# Engineering an antibody Fv against a MafI family immunity protein

Target, a MafI family immunity protein from Bradyrhizobium: MAIDRAVLWRQLKEGLTHLLDSMAPQLAAEDRKLVMEFIDNREFGLALEWLHSVIAEKNLRPSASEASEIQRLAALMHIELP

Starting Fv: VH: EVQLQQSGAELVKPGASVKLSCTASGFSIGNVFMHWVKQRPEQGLEWIGRILSLINNIKYDPKFQGKATITADTSSNTAYLQLSSLTSEDTAVYYCARFQQDSYWGQGTTLTVSS VL: DIVLTQSQKFMSTSVGDRVSVTCKASQNVGNFLAWYQQKPGQSPKALIYSASNRYSGVPDRFTGSGSGTDFTLTISNVQSEDLAEYFCQQDYSDTYTFGGGTKLEIK

Co-folded model of the target and the binder:
């Protein structure tokens, strides 16, 4: 019934950290720091929502694989991204 | 069509407070950064701060810390700027704005602080 | 705060000319710099994002260039409707700042 919480959290942490590292060349230092802070505090939903909002706000251009990973992580957390 | 509709001009006395509003149409304010900007003729544009309502994250320029309070009400799709302890230095046009991918600015609200 | 300096407060030009508006940042902001146009009596309108990219609907006579600390908005073939004030703005920091503005007058 329920997904193993430890497995889910590991998937989210690994996915979000990899996504953040991949996008780092496009991110301002303050945005990277804040997203990493959310990840470190297990605020995975906030991490993804902040990153997604910053991408739109600052006209960043994620690769196709980065965009797909954003959607996959959103699905894992049951988050609708606009 | 995306629009930001701001509240009407305000004439207020020094020492009072005022709350300006910015109602969005064509998008939800909850998951975008909503910004407030002050403009005086000789001072140009000054960024006041912004809110991301989705996570209740608010940031102010240090010059406006304690002067400005930014809030939002997602149910009415409205962002607010409250200014306290008004002085003549607060006389300005105030804009709300969204910068995300397309830039949209409200029409501006003129605030006059006069005794 | 990151200070943006537009050293020319006023510029005067003629239709058909080329004019350049400069912006200098007090620290390296990468390409996190935008340009805005504000016509008399109107709200600001975005022209350029990420130093050099035009927003949709912005004429290609508007060109942004530079990176790091030195940025330029170039208006080629100036038109009478380009009478406006032009601002740079940085979004490198989570505390945004604007340049002081450059008022372009058309003779």
């Amino acid at each position: 019934m329920a997904i193993d919480r430890a497995v889910l959290w590991r998937q989210l942490k690994e996915g979000l950290t990899h996504l953040l590292d991949s996008m780092a060349p496009q991110l301002a230092a303050e945005d990277r720091k804040l997203v990493m802070e959310f990840i470190d505090n297990r605020e995975f939903g906030l991490a993804l929502e902040w990153l997604h909002s910053v991408i739109a706000e600052k006209n960043l251009r994620p690769s196709a694989s980065e965009a797909s990973e954003i959607q996959r992580l959103a699905a894992l957390m049951h988050i609708e991204l606009p | 069509e995306v629009q930001l509709q701001q509240s009407g001009a305000e004439l207020v006395k020094p020492g009072a407070s005022v709350k300006l509003s910015c109602t969005a149409s064509g998008f939800s304010i909850g998951n975008v950064f909503m910004h407030w900007v002050k403009q005086r003729p000789e001072q140009g544009l000054e960024w006041i701060g912004r809110i991301l309502s989705l996570i209740n994250n608010i940031k102010y320029d240090p010059k406006f810390q304690g002067k400005a309070t930014i809030t939002a009400d997602t149910s009415s799709n409205t962002a607010y700027l409250q200014l306290s302890s008004l002085t003549s230095e607060d006389t300005a046009v105030y804009y709300c704005a969204r910068f995300q991918q397309d830039s949209y600015w409200g029409q501006g609200t003129t605030l006059t602080v006069s005794s | 705060d990151i200070v943006l300096t537009q050293s020319q407060k006023f510029m005067s030009t003629s239709v058909g000319d080329r004019v350049s508006v400069t912006c200098k940042a007090s620290q390296n902001v990468g390409n996190f710099l935008a340009w805005y146009q504000q016509k008399p009596g109107q709200s600001p309108k975005a022209l350029i994002y990420s130093a050099s990219n035009r927003y949709s609907g912005v004429p290609d006579r508007f060109t942004g260039s530079g990176s790091g600390t030195d940025f330029t908005l170039t208006i080629s073939n100036v038109q009478s409707e380009d009478l406006a004030e032009y601002f740079c703005q940085q979004d490198y920091s989570d505390t945004y700042t604007f340049g002081g503005g450059t008022k372009l007058e058309i003779k």

Numbering is sequential along each chain; binder residues are marked VH or VL, and unmarked residues are the target's. All structures and binding outcomes were computed, and none was measured.

The site centred on a helical stretch from Leu46 to Lys58, flanked by Gln26 to Glu30, the Asn59 to Arg61 loop and the terminal Pro82. VH covered the face around Trp50, VL met Ala28, Glu30, Lys58 and the loop, and both hydrogen-bonded to Glu57.

## 1. VH p.Asn31Phe

Variant VH p.Asn31Phe behaved in the model as a severely compromised binder. VH Asn31, in CDR-H1, had rested against Pro82; with phenylalanine, no reliable complex emerged. The ring may have been too bulky for this edge of the site.

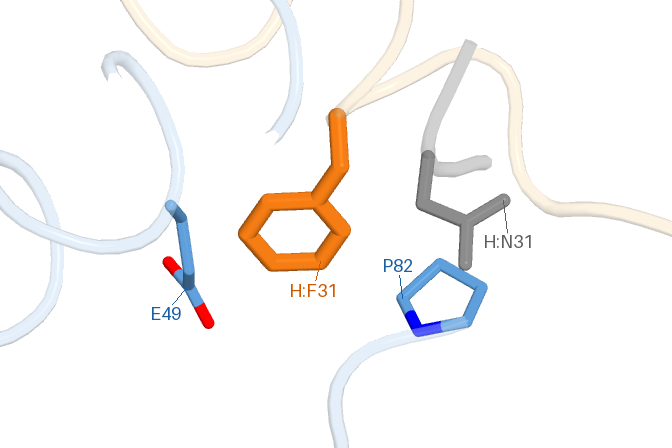
VH p.Asn31Phe near Glu49 and Pro82, with the old side chain gray, the new orange and target residues blue. Dashes in these pictures mark polar contacts in a single prediction; the text counts only contacts that most of the models share.

## 2. VH p.Phe33Trp / VL p.Gly30Arg / VL p.Thr95Pro

According to the prediction, these mutations made the binder far worse at holding the target. VH Phe33 had lain against Trp50, Ser53, Val54 and Glu57, while neither VL residue made steady contact. The variant could not be placed with confidence, and no single mutation could be blamed.

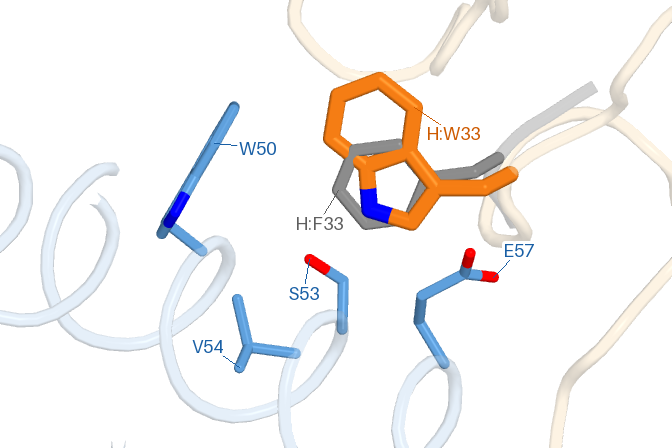
VH p.Phe33Trp with Trp50, Ser53, Val54 and Glu57.

## 3. VH p.Gln101Arg / VH p.Ser103Tyr

For this CDR-H3 pair, the computed consequence for complex formation was a large loss. VH Gln101 had only grazed Ala56 and Asn59, and VH Ser103 had no lasting contact. Larger side chains may have disturbed the loop, but the variant gave no dependable structure to inspect.

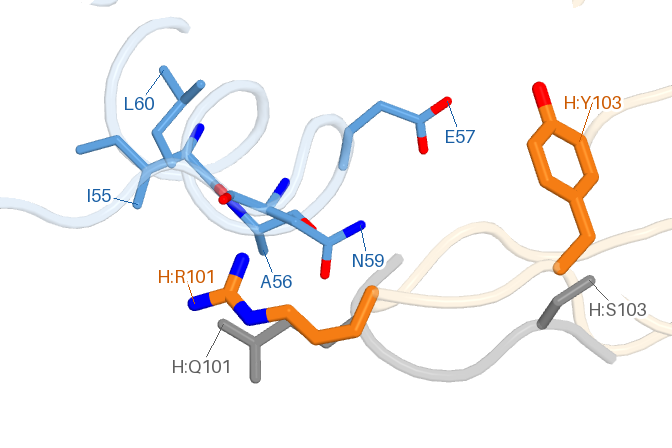
VH p.Gln101Arg / VH p.Ser103Tyr, overlaid on the earlier pose, near Ala56, Glu57 and Asn59.

## 4. VH p.Asn31Gly

Variant VH p.Asn31Gly was modelled as an improved binder and became the current lead. Packing against Pro82 dwindled to a light touch on Pro82 and Ser53, and VL Asp91 stopped packing against Lys58. Contacts alone did not explain the gain, but together with the phenylalanine result it suggested that this position needed room or backbone freedom.

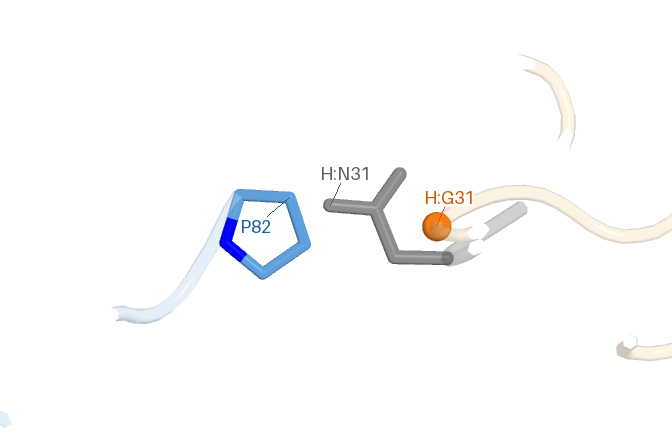
VH p.Asn31Gly beside Pro82.

## 5. VH p.Leu52Asp / VL p.Tyr92Leu

The prediction made this pair far worse at holding the target than the current lead. VH Leu52 had covered Trp50 and Ser53, and VL Tyr92 had leaned on Ala28. No credible pose remained. Burying a carboxylate against tryptophan was probably costly, although losing the tyrosine ring could also have mattered.

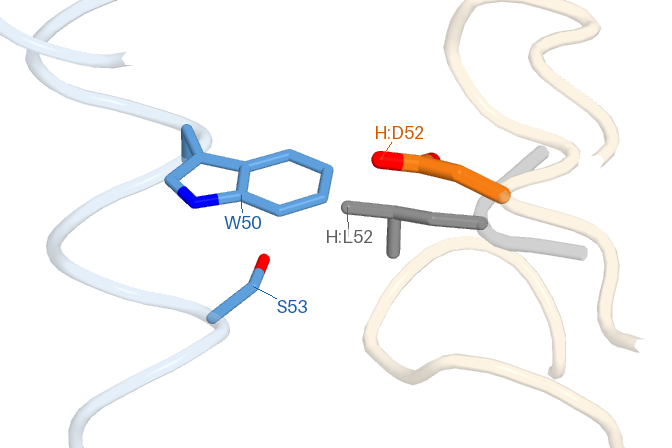
VH p.Leu52Asp, overlaid on the earlier pose, with Trp50 and Ser53.

## 6. VL p.Tyr96Gln

The predicted consequence of VL p.Tyr96Gln was a large loss in complex formation. The CDR-L3 tyrosine had hydrogen-bonded to Glu57, and without it the binding mode became uncertain. Glutamine can also donate hydrogen bonds, but presumably lacked the ring's reach and rigidity.

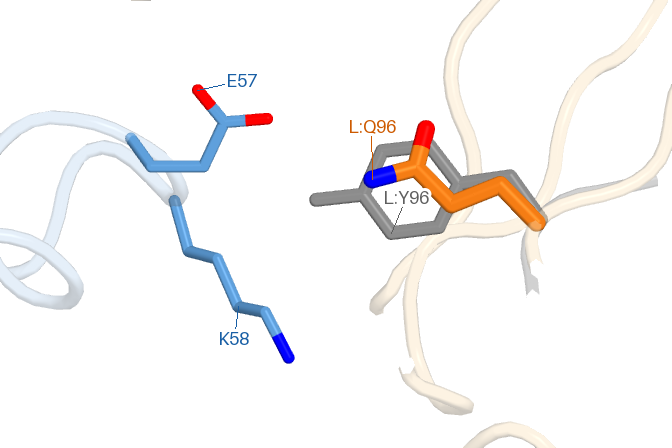
VL p.Tyr96Gln with Glu57 and Lys58.

## 7. VH p.Leu54Gln / VH p.Gln100Arg

This variant behaved computationally as a compromised binder. VH Leu54 and VH Gln100 had packed against Glu49 and Ala56, respectively. The Fv now adopted a different pose, with VH Gln54 brushing Leu34 and VH Arg100 against Asn41, near the like charge of Arg42. Either mutation might have dislodged it.

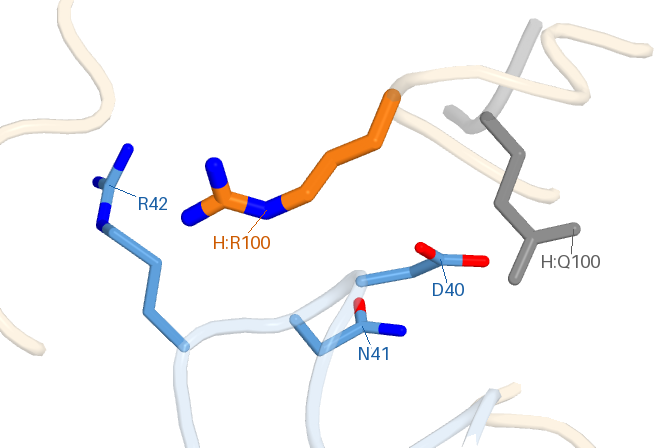
VH p.Gln100Arg near Asp40, Asn41 and Arg42, with the old binder overlaid on the new pose.

## 8. VH p.Phe33Trp / VH p.Leu52Val / VL p.Asp94Ser

According to the prediction, these mutations made the binder better at holding the target, and the variant became the current lead. VH Trp33 kept the packing against Trp50, Val54 and Glu57 and hydrogen-bonded to Ser53, which phenylalanine's ring cannot do. VH Val52 retained Trp50 but released Ser53. VL Ser94 preserved the backbone hydrogen bond to Glu30 and added a side-chain bond, replacing an acid with a donor.

The credit could not be divided. Since VH Trp33 also appeared in variant 2, its effect probably depended on its companions; the smaller valine may have made room.

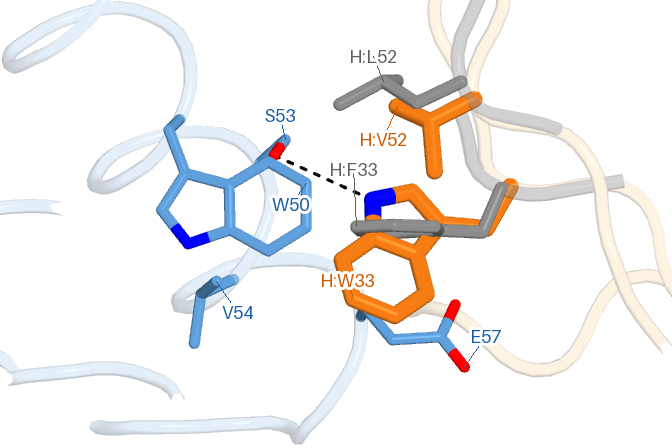
VH p.Phe33Trp / VH p.Leu52Val with Trp50, Ser53, Val54 and Glu57.

## 9. VH p.Asn57Leu

For VH p.Asn57Leu, the modelled effect on complex formation was a large loss. The CDR-H2 asparagine had sat against Trp50, seemingly a good neighbour for leucine, yet no convincing complex formed. The earlier contact did not explain this; asparagine may have supported the loop's shape.

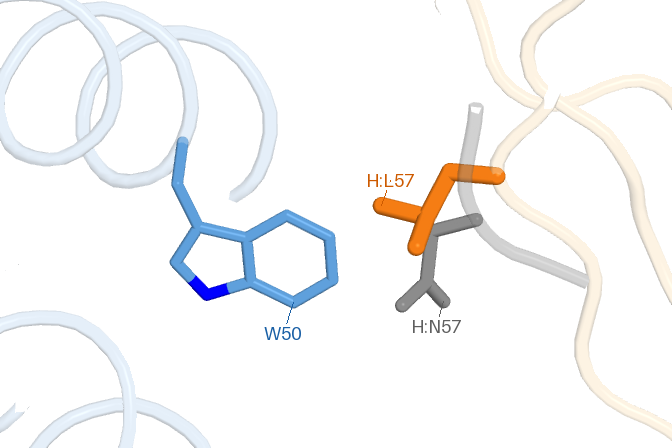
VH p.Asn57Leu, overlaid on the earlier pose, beside Trp50.

## 10. VH p.Gln100Arg / VL p.Phe32Tyr / VL p.Tyr49Leu

This variant was predicted to be a severely compromised binder. VH Arg100 only skimmed Ala56 and Glu57, where glutamine had packed. VL Tyr32 kept Leu60 and hydrogen-bonded to the Gln26 backbone, but gave up Ala28 and Lys58. In the framework, VL Leu49 kept Asn59 but lost tyrosine's hydrogen bond to Arg61.

VH Lys59 gained a salt bridge to Glu30, while contacts at VH Asn57, VL Tyr92 and the VL Ser94 backbone lapsed. The new polar bonds apparently could not offset such widespread loosening.

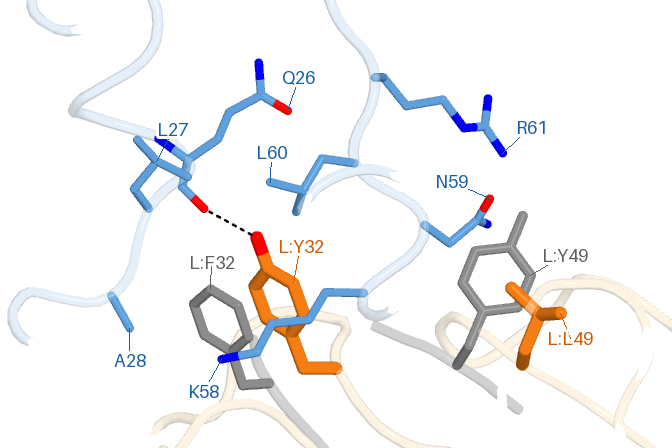
VL p.Phe32Tyr / VL p.Tyr49Leu with Gln26 to Ala28 and Lys58 to Arg61.

## 11. VL p.Gly30Glu / VL p.Asp91Ser

The model made this pair better at holding the target, and it became the current lead. VL Glu30, like the glycine, made no steady contact. VL Ser91 kept the backbone hydrogen bond to Lys58 without aspartate's packing, and VH Asn57 left Trp50. These contacts did not account for the gain, though a neutral serine may have been cheaper to bury.

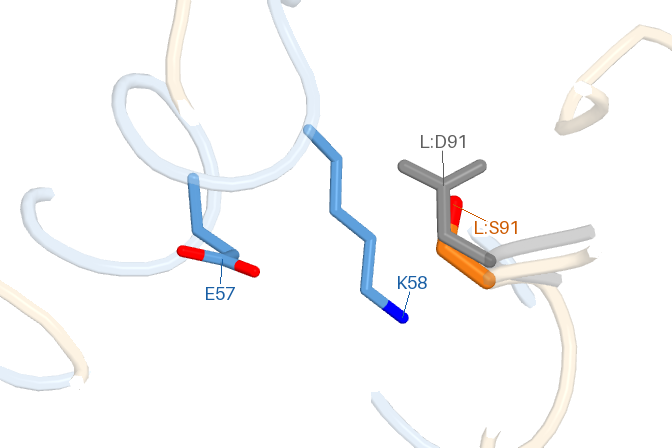
VL p.Asp91Ser with Glu57 and Lys58.

## 12. VH p.Phe99Leu / VL p.Tyr49Phe / VL p.Ser94Glu

The computed consequence of these mutations for complex formation was a loss. VH Leu99 still grazed Glu57, and VL Phe49 still lay against Asn59. VL Glu94, however, replaced serine's hydrogen bonds to the target's Glu30 with packing between like charges. Repulsion was the likeliest cause, though it was not isolated.

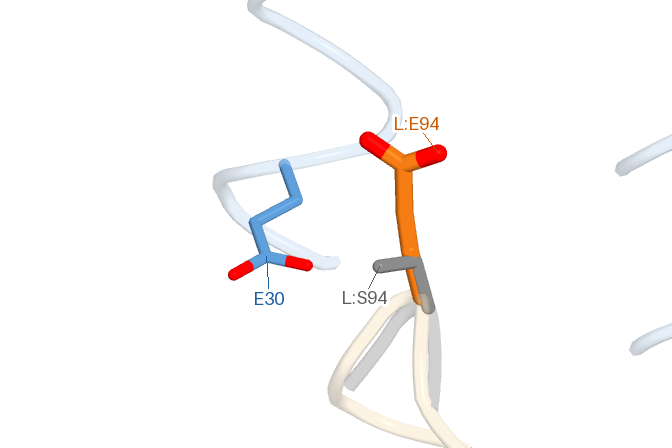
VL p.Ser94Glu beside the target's Glu30.

## 13. VH p.Ile55Glu

Variant VH p.Ile55Glu behaved in the model as roughly equivalent to the current lead and was not adopted. The glutamate kept isoleucine's contact with Trp50, lost Leu46 and approached the like-charged Glu49. Packing gained by VH Val52 and VH Asn57 on Trp50, and by VL Phe32 on Leu27, may have compensated.

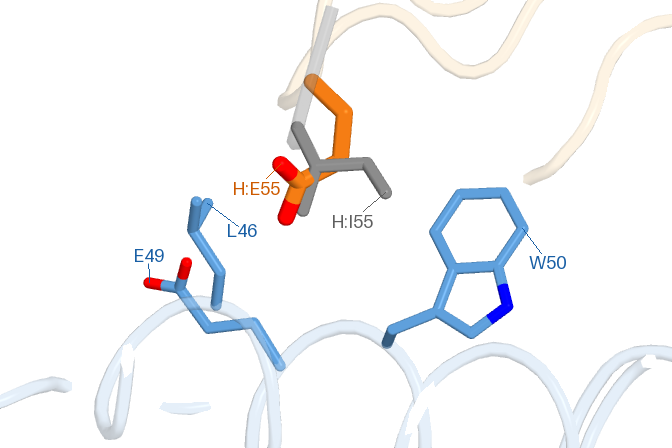
VH p.Ile55Glu with Leu46, Glu49 and Trp50.

## 14. VL p.Ser91Asp / VL p.Ser93Arg

According to the prediction, this pair made the binder worse at holding the target. VL Asp91 regained its packing against Lys58. VL Arg93 formed a salt bridge with Glu30, which serine had scarcely touched, and VL Tyr55 hydrogen-bonded to Asn59. The added contacts left the decline unexplained, although it agreed with variant 11 in favouring serine at VL position 91.

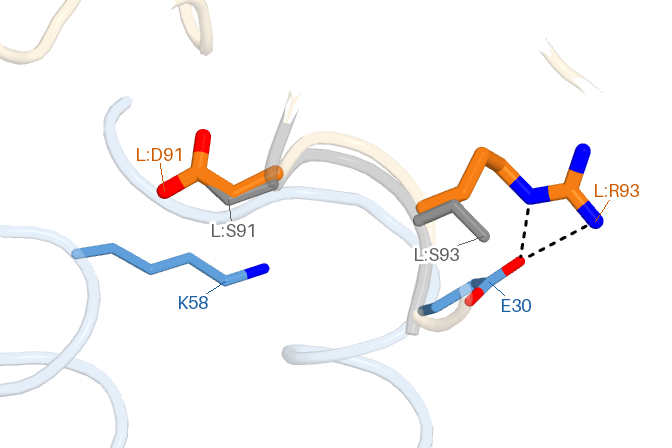
VL p.Ser91Asp / VL p.Ser93Arg with the target's Glu30 and Lys58.

## 15. VL p.Ser50His

For VL p.Ser50His, the expected effect on complex formation was a loss. The CDR-L2 serine had lightly touched Lys58 and Asn59; histidine hydrogen-bonded to the Lys58 backbone and pressed against Asn59. VH Asn57 and VL Phe32 also gained packing. The contacts offered no explanation, though burying the larger polar ring may have been costly.

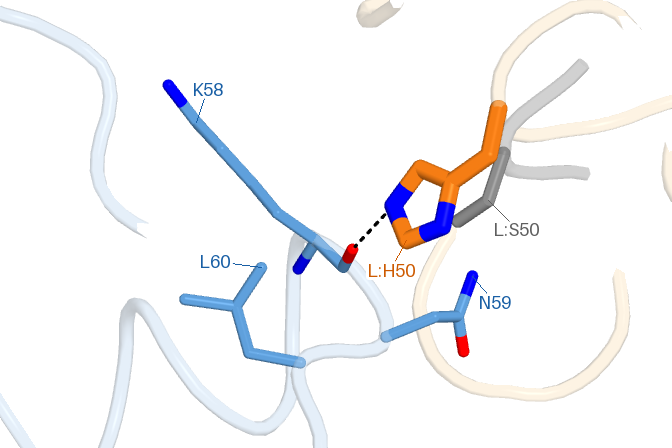
VL p.Ser50His with Lys58, Asn59 and Leu60.

## The final design

Variant 11 was the best overall, with a confidently modelled interface and far better predicted binding than the start. It carried VH p.Asn31Gly / p.Phe33Trp / p.Leu52Val and VL p.Gly30Glu / p.Asp91Ser / p.Asp94Ser.

Final Fv: VH: EVQLQQSGAELVKPGASVKLSCTASGFSIGGVWMHWVKQRPEQGLEWIGRIVSLINNIKYDPKFQGKATITADTSSNTAYLQLSSLTSEDTAVYYCARFQQDSYWGQGTTLTVSS VL: DIVLTQSQKFMSTSVGDRVSVTCKASQNVENFLAWYQQKPGQSPKALIYSASNRYSGVPDRFTGSGSGTDFTLTISNVQSEDLAEYFCQQSYSSTYTFGGGTKLEIK

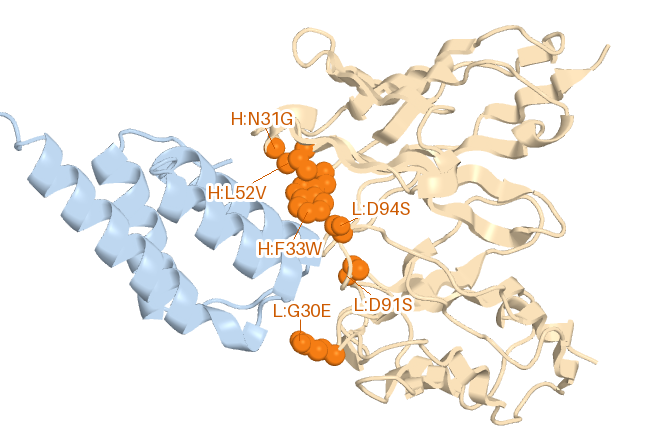
The final complex, with the target pale blue, the binder pale orange and side chains differing from the start as orange spheres.

## What the target wanted

The predictions favoured an aromatic VH Trp33 across Trp50, Ser53 and Val54, accompanied by a small hydrophobic VH Val52 and by glycine at VH position 31. Glu57 took hydrogen bonds from VL Tyr96 and the untested VH His35, with VH Gln100 packed alongside. VL Phe32 and VL Tyr92 covered Ala28, and VL Tyr49 met Asn59. Small, neutral serines suited VL positions 91 and 94, facing Lys58 and Glu30. VH position 55 tolerated either isoleucine or glutamate.

The predictions disfavoured bulk at VH position 31 or VL position 50, leucine at VH position 57 and glutamine at VL position 96. On evidence from combined mutations, they also argued against arginine in CDR-H3 and acids at VH position 52 or VL position 94. Extra hydrogen bonds and salt bridges did not by themselves ensure better predicted binding.